The nanobody covers a strand-rich face of its target, where several lysines surround a glutamate, with nonpolar side chains to one side and a helix to the other. The target is the copper chaperone CopZ from Prosthecobacter, a member of a family that ferries copper ions between proteins. All the structures here, and every verdict on binding, come from computation; nothing was measured.

Target sequence: MKYLLLSTLWLAGPCLAAEPSFVYQGEVAGLFCSACSAHVKSSLMTIKGVKEVKIKMAPEGQLPKLTLIATTDQLTREDAVRALGDKAKSFDVRTLNLVSPTKMPPVRP

Starting nanobody sequence: QVQLQESGGGLVQAGGSLRLSCAASGSSISGYTMDWDRQAPGKQRELVATIFSVGVTIYADSVKGRFTISRDNAKNTVYLQMNSLKPEDTAVYYCNAELSRGSDDPGDYWGQGTQVTVSS

Folding the sequences together gives this model.
Amino acid sequence: MKYLLLSTLWLAGPCLAAEPSFVYQGEVAGLFCSACSAHVKSSLMTIKGVKEVKIKMAPEGQLPKLTLIATTDQLTREDAVRALGDKAKSFDVRTLNLVSPTKMPPVRP
Amino acid sequence: QVQLQESGGGLVQAGGSLRLSCAASGSSISGYTMDWDRQAPGKQRELVATIFSVGVTIYADSVKGRFTISRDNAKNTVYLQMNSLKPEDTAVYYCNAELSRGSDDPGDYWGQGTQVTVSS
């Protein structure tokens, strides 16, 4: 007597990995002091779905590099500009591009 | 508050490997973004690799495929595995910890550096 066991499934998929992390990279103009980058980082951290922000100063002749880790692949440069608010008059997020989903294993508790 | 100490540097032949360690004390690194930077004589300090608190990594193009950053939060330590070393990798390597969430004074902690010398 054999009953068809429903194959499984599917149901385990959504919890196998931590939330996906999407990496964005871009450039920010107007950063001329270290305190300025902290303000930009703090503002960008307010965007829904943003988990981490890093700004790395670049050699002369290049713009500082922005890296942003998010839970969504839908972020746009305009979201960053909106998060900066009045600071966007001074700190210009020139580009923000999705580069690839991370392949790194998530940090587990 | 966070103190960082690099180790594992030294002299190695081209094509060889080294593993750098950055041991942290004072606070857990689990909430920190951790970097390895390097500075060669006469050049600006450059980012080599980053590991975010969530485990995402990024690398400078010059080291991709050769270097691997990792973290062990239980040991409060970050590593840089350096393979296929080239003379161009010769530099002082610095560990850095940056708190992901800041207030008015973002914690930004640096180690003293460890010398890596790659001879041909």

Residues are numbered sequentially along each chain as shown. In the starting model, the binder's Asp35, Asp37 and Glu98 form salt bridges with target lysines 41, 54 and 56. Its Phe52, in CDR2, lies against target Glu52, Lys54, Thr67 and Ile69, while Thr33 in CDR1 and Ser53 in CDR2 hydrogen-bond to target Glu52. Each design below altered the template, meaning the best version so far.

The first design carried Leu99Arg, in CDR3, and computed binding held level. Leucine made only slight contact with target Lys41, and so did arginine. With so little resting on this side chain, its identity probably mattered little here. The template stayed as it was.

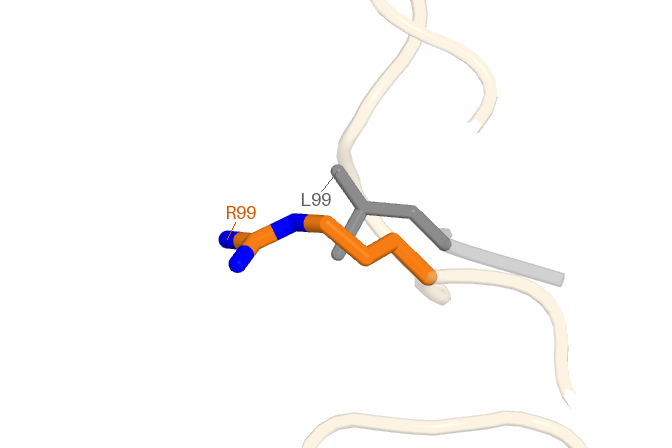
Close-up of Leu99Arg, with the old side chain gray and the new one orange; target residues are blue in these views, but none is close enough to be drawn here. Throughout, dashed lines are the polar contacts of just the one model drawn; only those that persist from model to model count as bonds in the text.

Next came Thr33Arg/Phe52Ser, pairing a CDR1 change with a CDR2 change. Computed binding went down sharply, and the model no longer settled on a believable placement of the nanobody. The template's Thr33 had hydrogen-bonded to target Glu52, and its Phe52 had covered a broad patch around target Lys54 and Ile69. Small, polar serine could not be expected to fill that patch, but the pair leaves each replacement's share unknown. The template was kept.

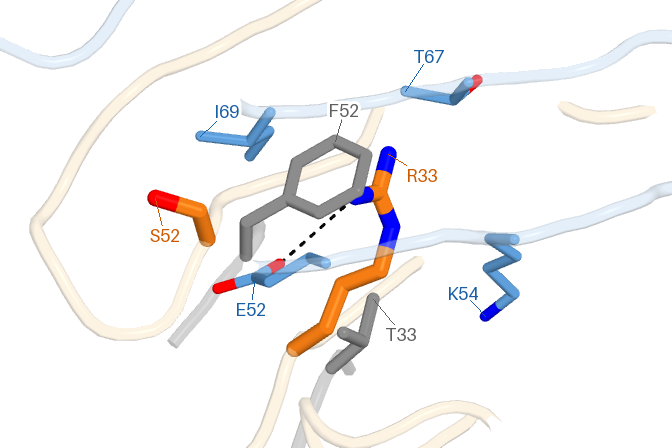
Close-up of Thr33Arg/Phe52Ser, with target Glu52, Lys54, Thr67 and Ile69.

A design with Leu99Ile left computed binding essentially unchanged. Isoleucine, like leucine, only grazed target Lys41. The two side chains are similar in size and both nonpolar, which fits the flat result, and the template did not change.

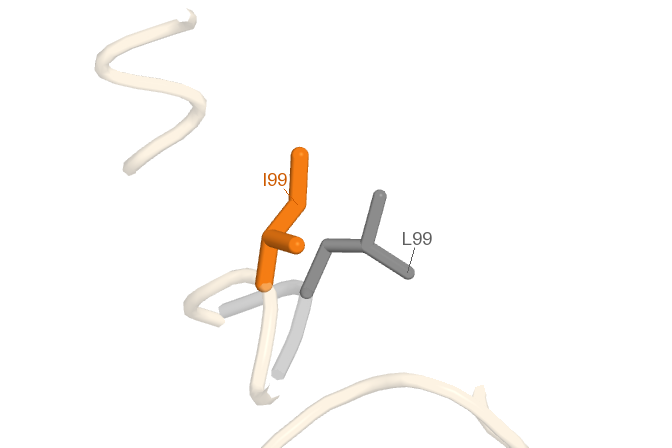
Close-up of Leu99Ile, with no target residue close enough to be drawn.

Thr33Ile returned to CDR1, this time alone, and computed binding went up. The hydrogen bond from Thr33 to target Glu52 disappeared, and Ile33 instead rested against target Lys54. A likely reason is that the nonpolar isoleucine gained more from contact with the long carbon chain of that lysine than threonine had gained from its hydrogen bond. This design became the template.

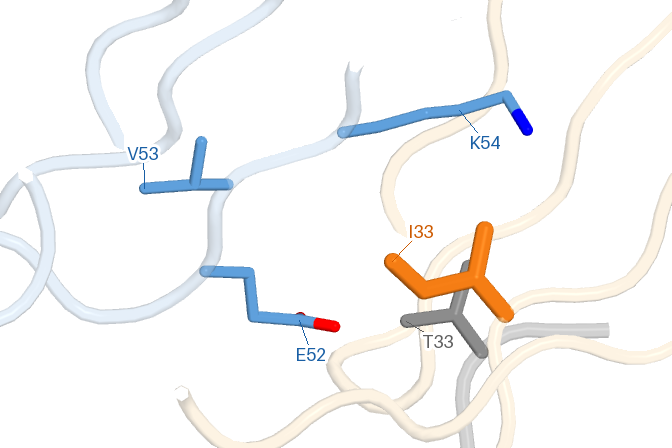
Close-up of Thr33Ile, with target Glu52, Val53 and Lys54.

With Phe52Gln, in CDR2, computed binding fell a long way. No trustworthy placement of the binder emerged, so there are no new contacts to read. What was given up is clear: an aromatic ring touching target Glu52, Lys54, Thr67 and Ile69. Glutamine is polar, and probably a poor substitute beside the nonpolar part of that patch. The template carried on without it.

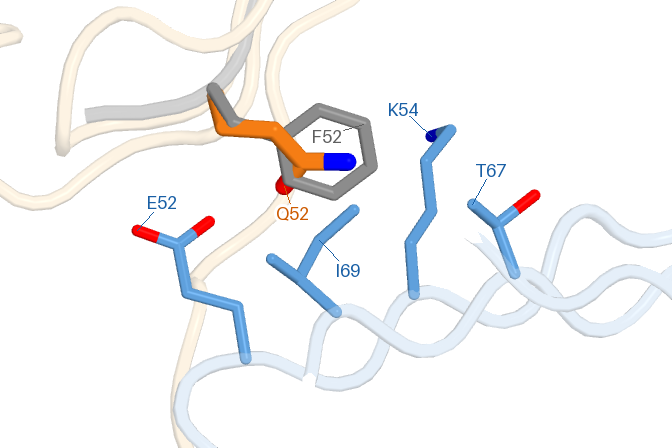
Close-up of Phe52Gln, with target Glu52, Lys54, Thr67 and Ile69.

The following design combined Ile33Arg in CDR1 with Asp104Phe in CDR3, and computed binding dropped steeply. Again the predicted complex was not dependable. Ile33 had been resting on target Lys54, and an arginine there would bring positive charge towards a lysine, a plausible penalty. Asp104 had only brushed target Ala38, His39 and Ser42. Because both changed together, the fall cannot be pinned on either, and the template stood.

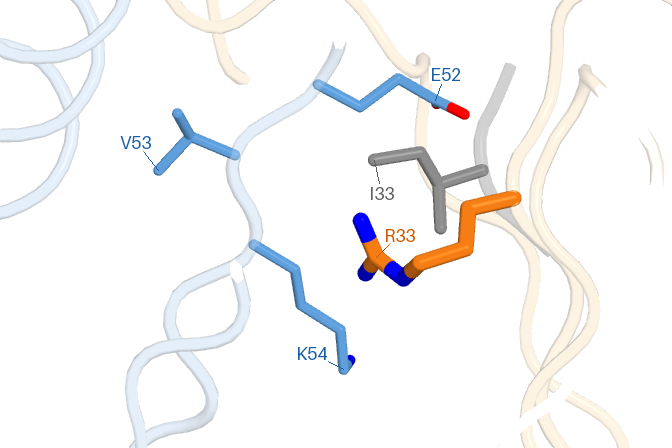
Close-up of Ile33Arg, from the Ile33Arg/Asp104Phe design, with target Glu52, Val53 and Lys54.

Asp104Gly tested the CDR3 position by itself, and computed binding rose. Gly104 had no lasting contact with the target, whereas the aspartate had lightly touched the helix at Ala38, His39 and Ser42. Elsewhere, the backbone of Ser100 picked up a hydrogen bond to target Lys41. Perhaps the small, uncharged glycine simply removed a charged group that had no good partner. The replacement was carried forward.

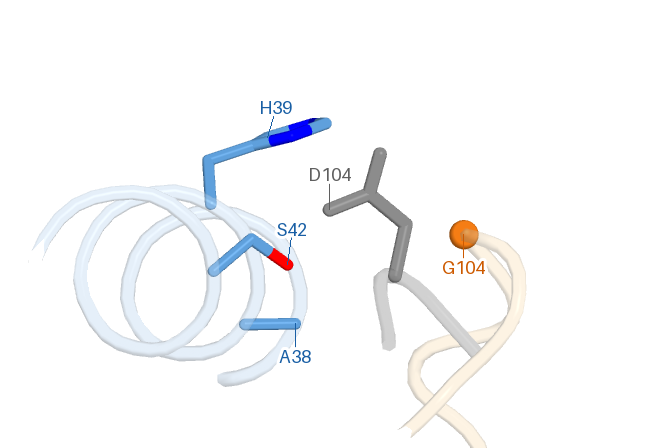
Close-up of Asp104Gly, with target Ala38, His39 and Ser42.

Glu98Ala, also in CDR3, sent computed binding far down. In the template, Glu98 bridged target Lys41 and Lys54; Ala98 held no steady contact at all. Contacts from Leu47, Ile58 and the backbone of Ser100 vanished too. The simplest inference is that two lysines were left without their negative partner. The template remained in place.

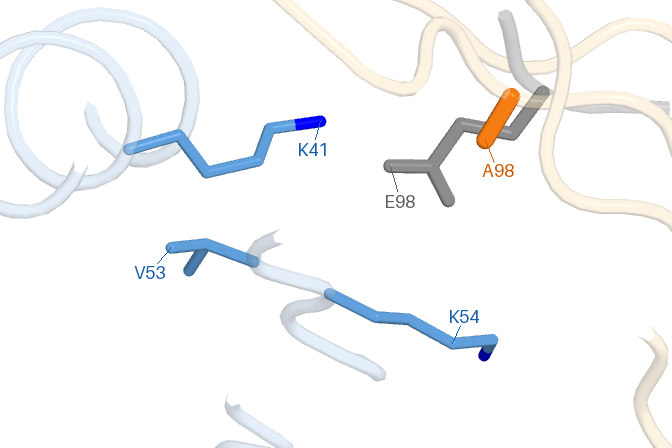
Close-up of Glu98Ala, with target Lys41, Val53 and Lys54.

Ser100Pro/Arg101Phe changed two neighbours in CDR3, and computed binding went down. Ser100 had used its backbone to hydrogen-bond to target Lys41 and its side chain to reach target Glu52. Pro100 kept only light contact with Lys41 and Val53, while Phe101 stayed against target Met45, as Arg101 had. Proline has no side-chain hydroxyl to replace serine's, which may be part of the cost, though the pair was never separated. It was not adopted.

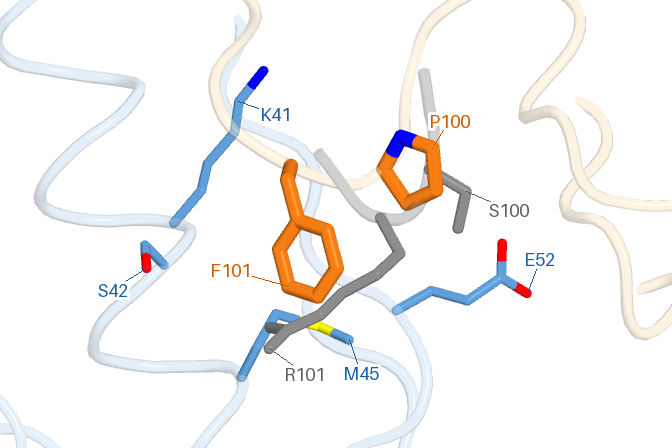
Close-up of Ser100Pro/Arg101Phe, with target Lys41, Ser42, Met45 and Glu52.

Val56Ile added a little bulk in CDR2, and computed binding slipped below the template's. Val56 had touched target Ile69; Ile56 kept that contact and added Ser21 and Val23. The hydrogen bond from the backbone of Ser100 to target Lys41 was lost. The contacts near the replacement grew, so they do not explain the decline. Valine stayed.

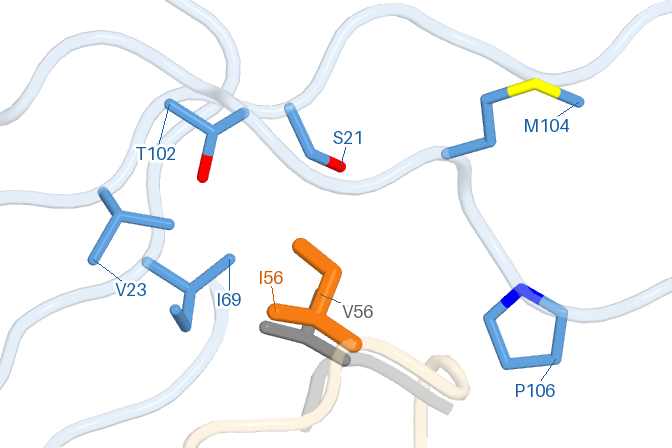
Close-up of Val56Ile, with target Ser21, Val23, Ile69, Thr102, Met104 and Pro106.

For Pro106Ala, late in CDR3, computed binding was about equal to the template's. Proline had made only marginal contact with target Ala38, and alanine made none that lasted. So slight a contact was probably worth little, and the template was left alone.

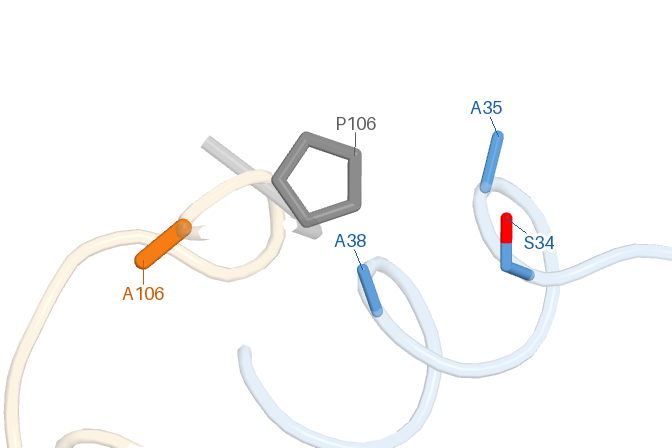
Close-up of Pro106Ala, with target Ser34, Ala35 and Ala38.

Val56Ile/Leu99Arg joined two replacements already seen separately, and computed binding declined. Ile56 again spread over target Ser21, Val23 and Ile69. The backbone hydrogen bonds from residues 99 and 100 to target Lys41 both disappeared, and Arg99 found no stable contact. Since Val56Ile alone had also lowered the prediction, it may account for much of this result, but the contacts do not settle the matter. The template was unchanged.

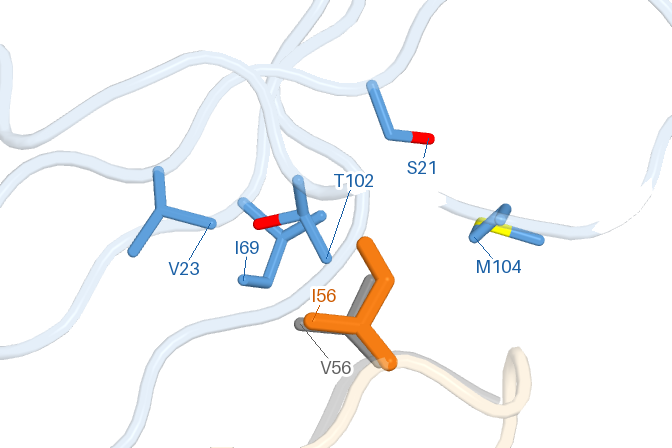
Close-up of Val56Ile, from the Val56Ile/Leu99Arg design, with target Ser21, Val23, Ile69, Thr102 and Met104.

Leu99Tyr put an aromatic ring into CDR3, and computed binding went down. In the template, the backbones of Leu99 and Ser100 both hydrogen-bonded to target Lys41. With Tyr99 both bonds were gone, leaving a faint touch on the same lysine. The bulkier side chain may have disturbed this stretch of the loop. Leucine was retained.

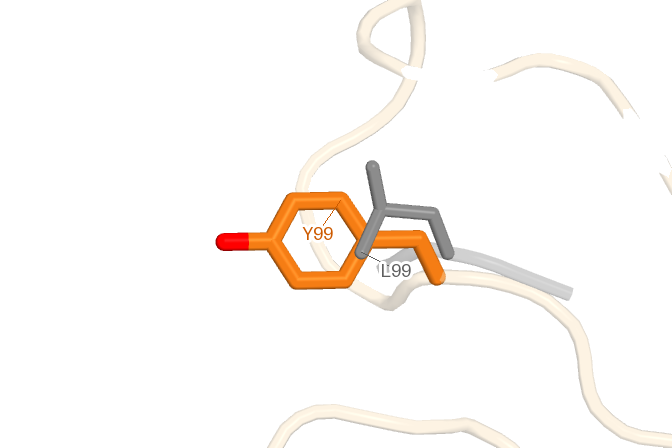
Close-up of Leu99Tyr, with no target residue close enough to be drawn.

Val54Lys, in CDR2, also brought computed binding down. The residue's backbone hydrogen bond to target Glu52 survived, but valine's side-chain contacts with target Lys51 and Glu52 did not. Hydrogen bonds from the backbones of Leu99 and Ser100 to target Lys41 were lost as well. Placing a positive charge close to target Lys51 is a reasonable suspect. The template kept its valine.

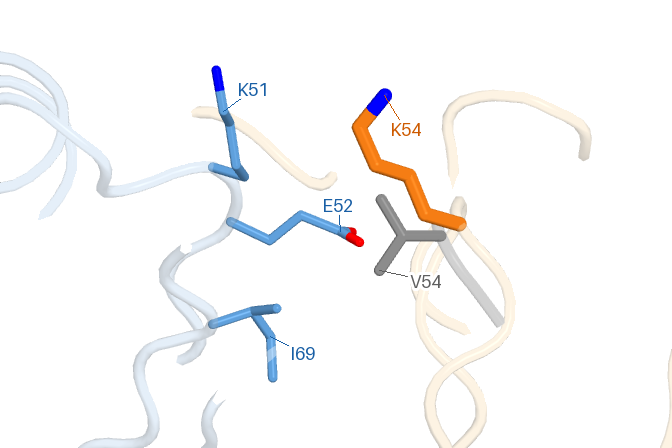
Close-up of Val54Lys, with target Lys51, Glu52 and Ile69.

Phe52Met/Arg101Thr altered CDR2 and CDR3 together, and computed binding improved. Met52 held on to target Glu52, Lys54 and Ile69 while giving up Thr67; Thr101 traded Arg101's contact with target Met45 for a slight one with Lys41. New hydrogen bonds ran from Gln44 to target Gln62 and from Asn96 to target Lys56, although several older contacts, including the Ser100 backbone bond to Lys41, were lost. Methionine is nonpolar and flexible, which may suit the patch, but the gain belongs to the pair. Both replacements entered the template.

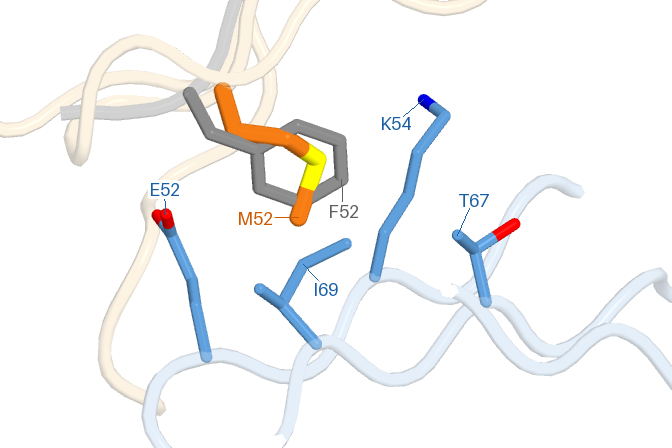
Close-up of Phe52Met, from the Phe52Met/Arg101Thr design, with target Glu52, Lys54, Thr67 and Ile69.

Glu98Ala was then tried in this new setting, and computed binding plunged. Glu98 now bridged target Lys41 and Lys54 and also hydrogen-bonded to the backbone of target Ile55. Alanine kept none of this, even though Thr50 gained a hydrogen bond to Lys54. Loss of the negative charge is again the likeliest reason. The glutamate stayed.

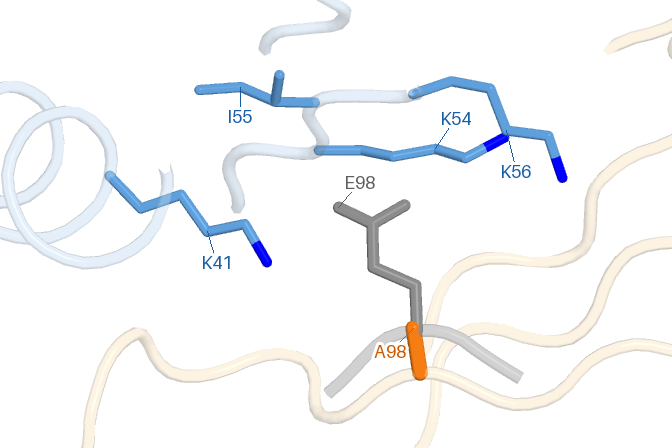
Close-up of Glu98Ala, with target Lys41, Lys54, Ile55 and Lys56.

Ser100Ala removed a single hydroxyl from CDR3, and computed binding went down. Ser100 had hydrogen-bonded to target Glu52 through its side chain; Ala100 merely rested against that residue. A nonpolar methyl group probably makes a weaker partner for a charged glutamate. The template was not altered.

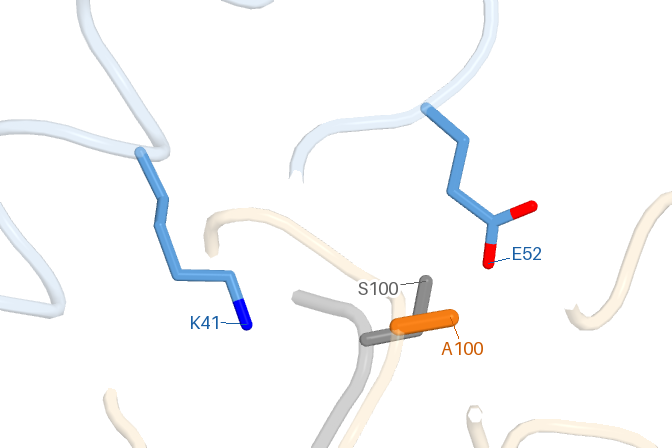
Close-up of Ser100Ala, with target Lys41 and Glu52.

The best design therefore combined Thr33Ile, Phe52Met, Arg101Thr and Asp104Gly, and its computed binding stood far above that of the starting nanobody.

Final nanobody sequence: QVQLQESGGGLVQAGGSLRLSCAASGSSISGYIMDWDRQAPGKQRELVATIMSVGVTIYADSVKGRFTISRDNAKNTVYLQMNSLKPEDTAVYYCNAELSTGSGDPGDYWGQGTQVTVSS

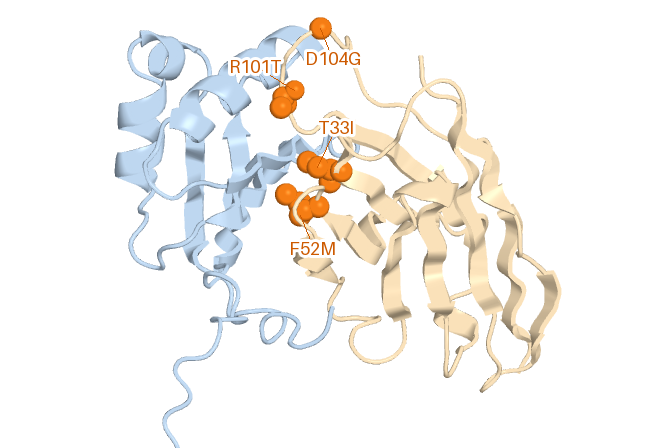
The whole final complex, with the target pale blue, the binder pale orange, and the side chains that differ from the start shown as orange spheres.

What does this target want from a binder? Above all, the predictions favor negative charge facing its lysines. Glu98 is the best-supported case, since alanine was strongly unfavorable in two different templates. Asp35 and Asp37 form similar salt bridges with target Lys54 and Lys56, but neither was varied, so their importance is only suggested.

Beside those charges, the predictions favor nonpolar side chains. Isoleucine at position 33 did better than threonine; arginine there appeared only in pairs that fared badly. Position 52 calls for something sizeable and nonpolar: phenylalanine served well, methionine was part of an improvement, and glutamine was costly. Valine is preferred at position 56 over isoleucine, despite isoleucine's extra contacts, and at position 54 over lysine.

Target Glu52 is best met with hydrogen bonds. Serine at position 100 was favored over alanine, and Ser53 makes similar bonds in the final model, though it was never tested.

The rest of CDR3 calls for restraint. Glycine was better than aspartate at position 104, and alanine was tolerated at 106. At 99, isoleucine and arginine were neutral in the starting design, but tyrosine was unfavorable later. The predictions advise against removing Glu98, placing polar side chains at position 52, or adding positive charge at position 54, and they warn that more contacts do not always mean better predicted binding.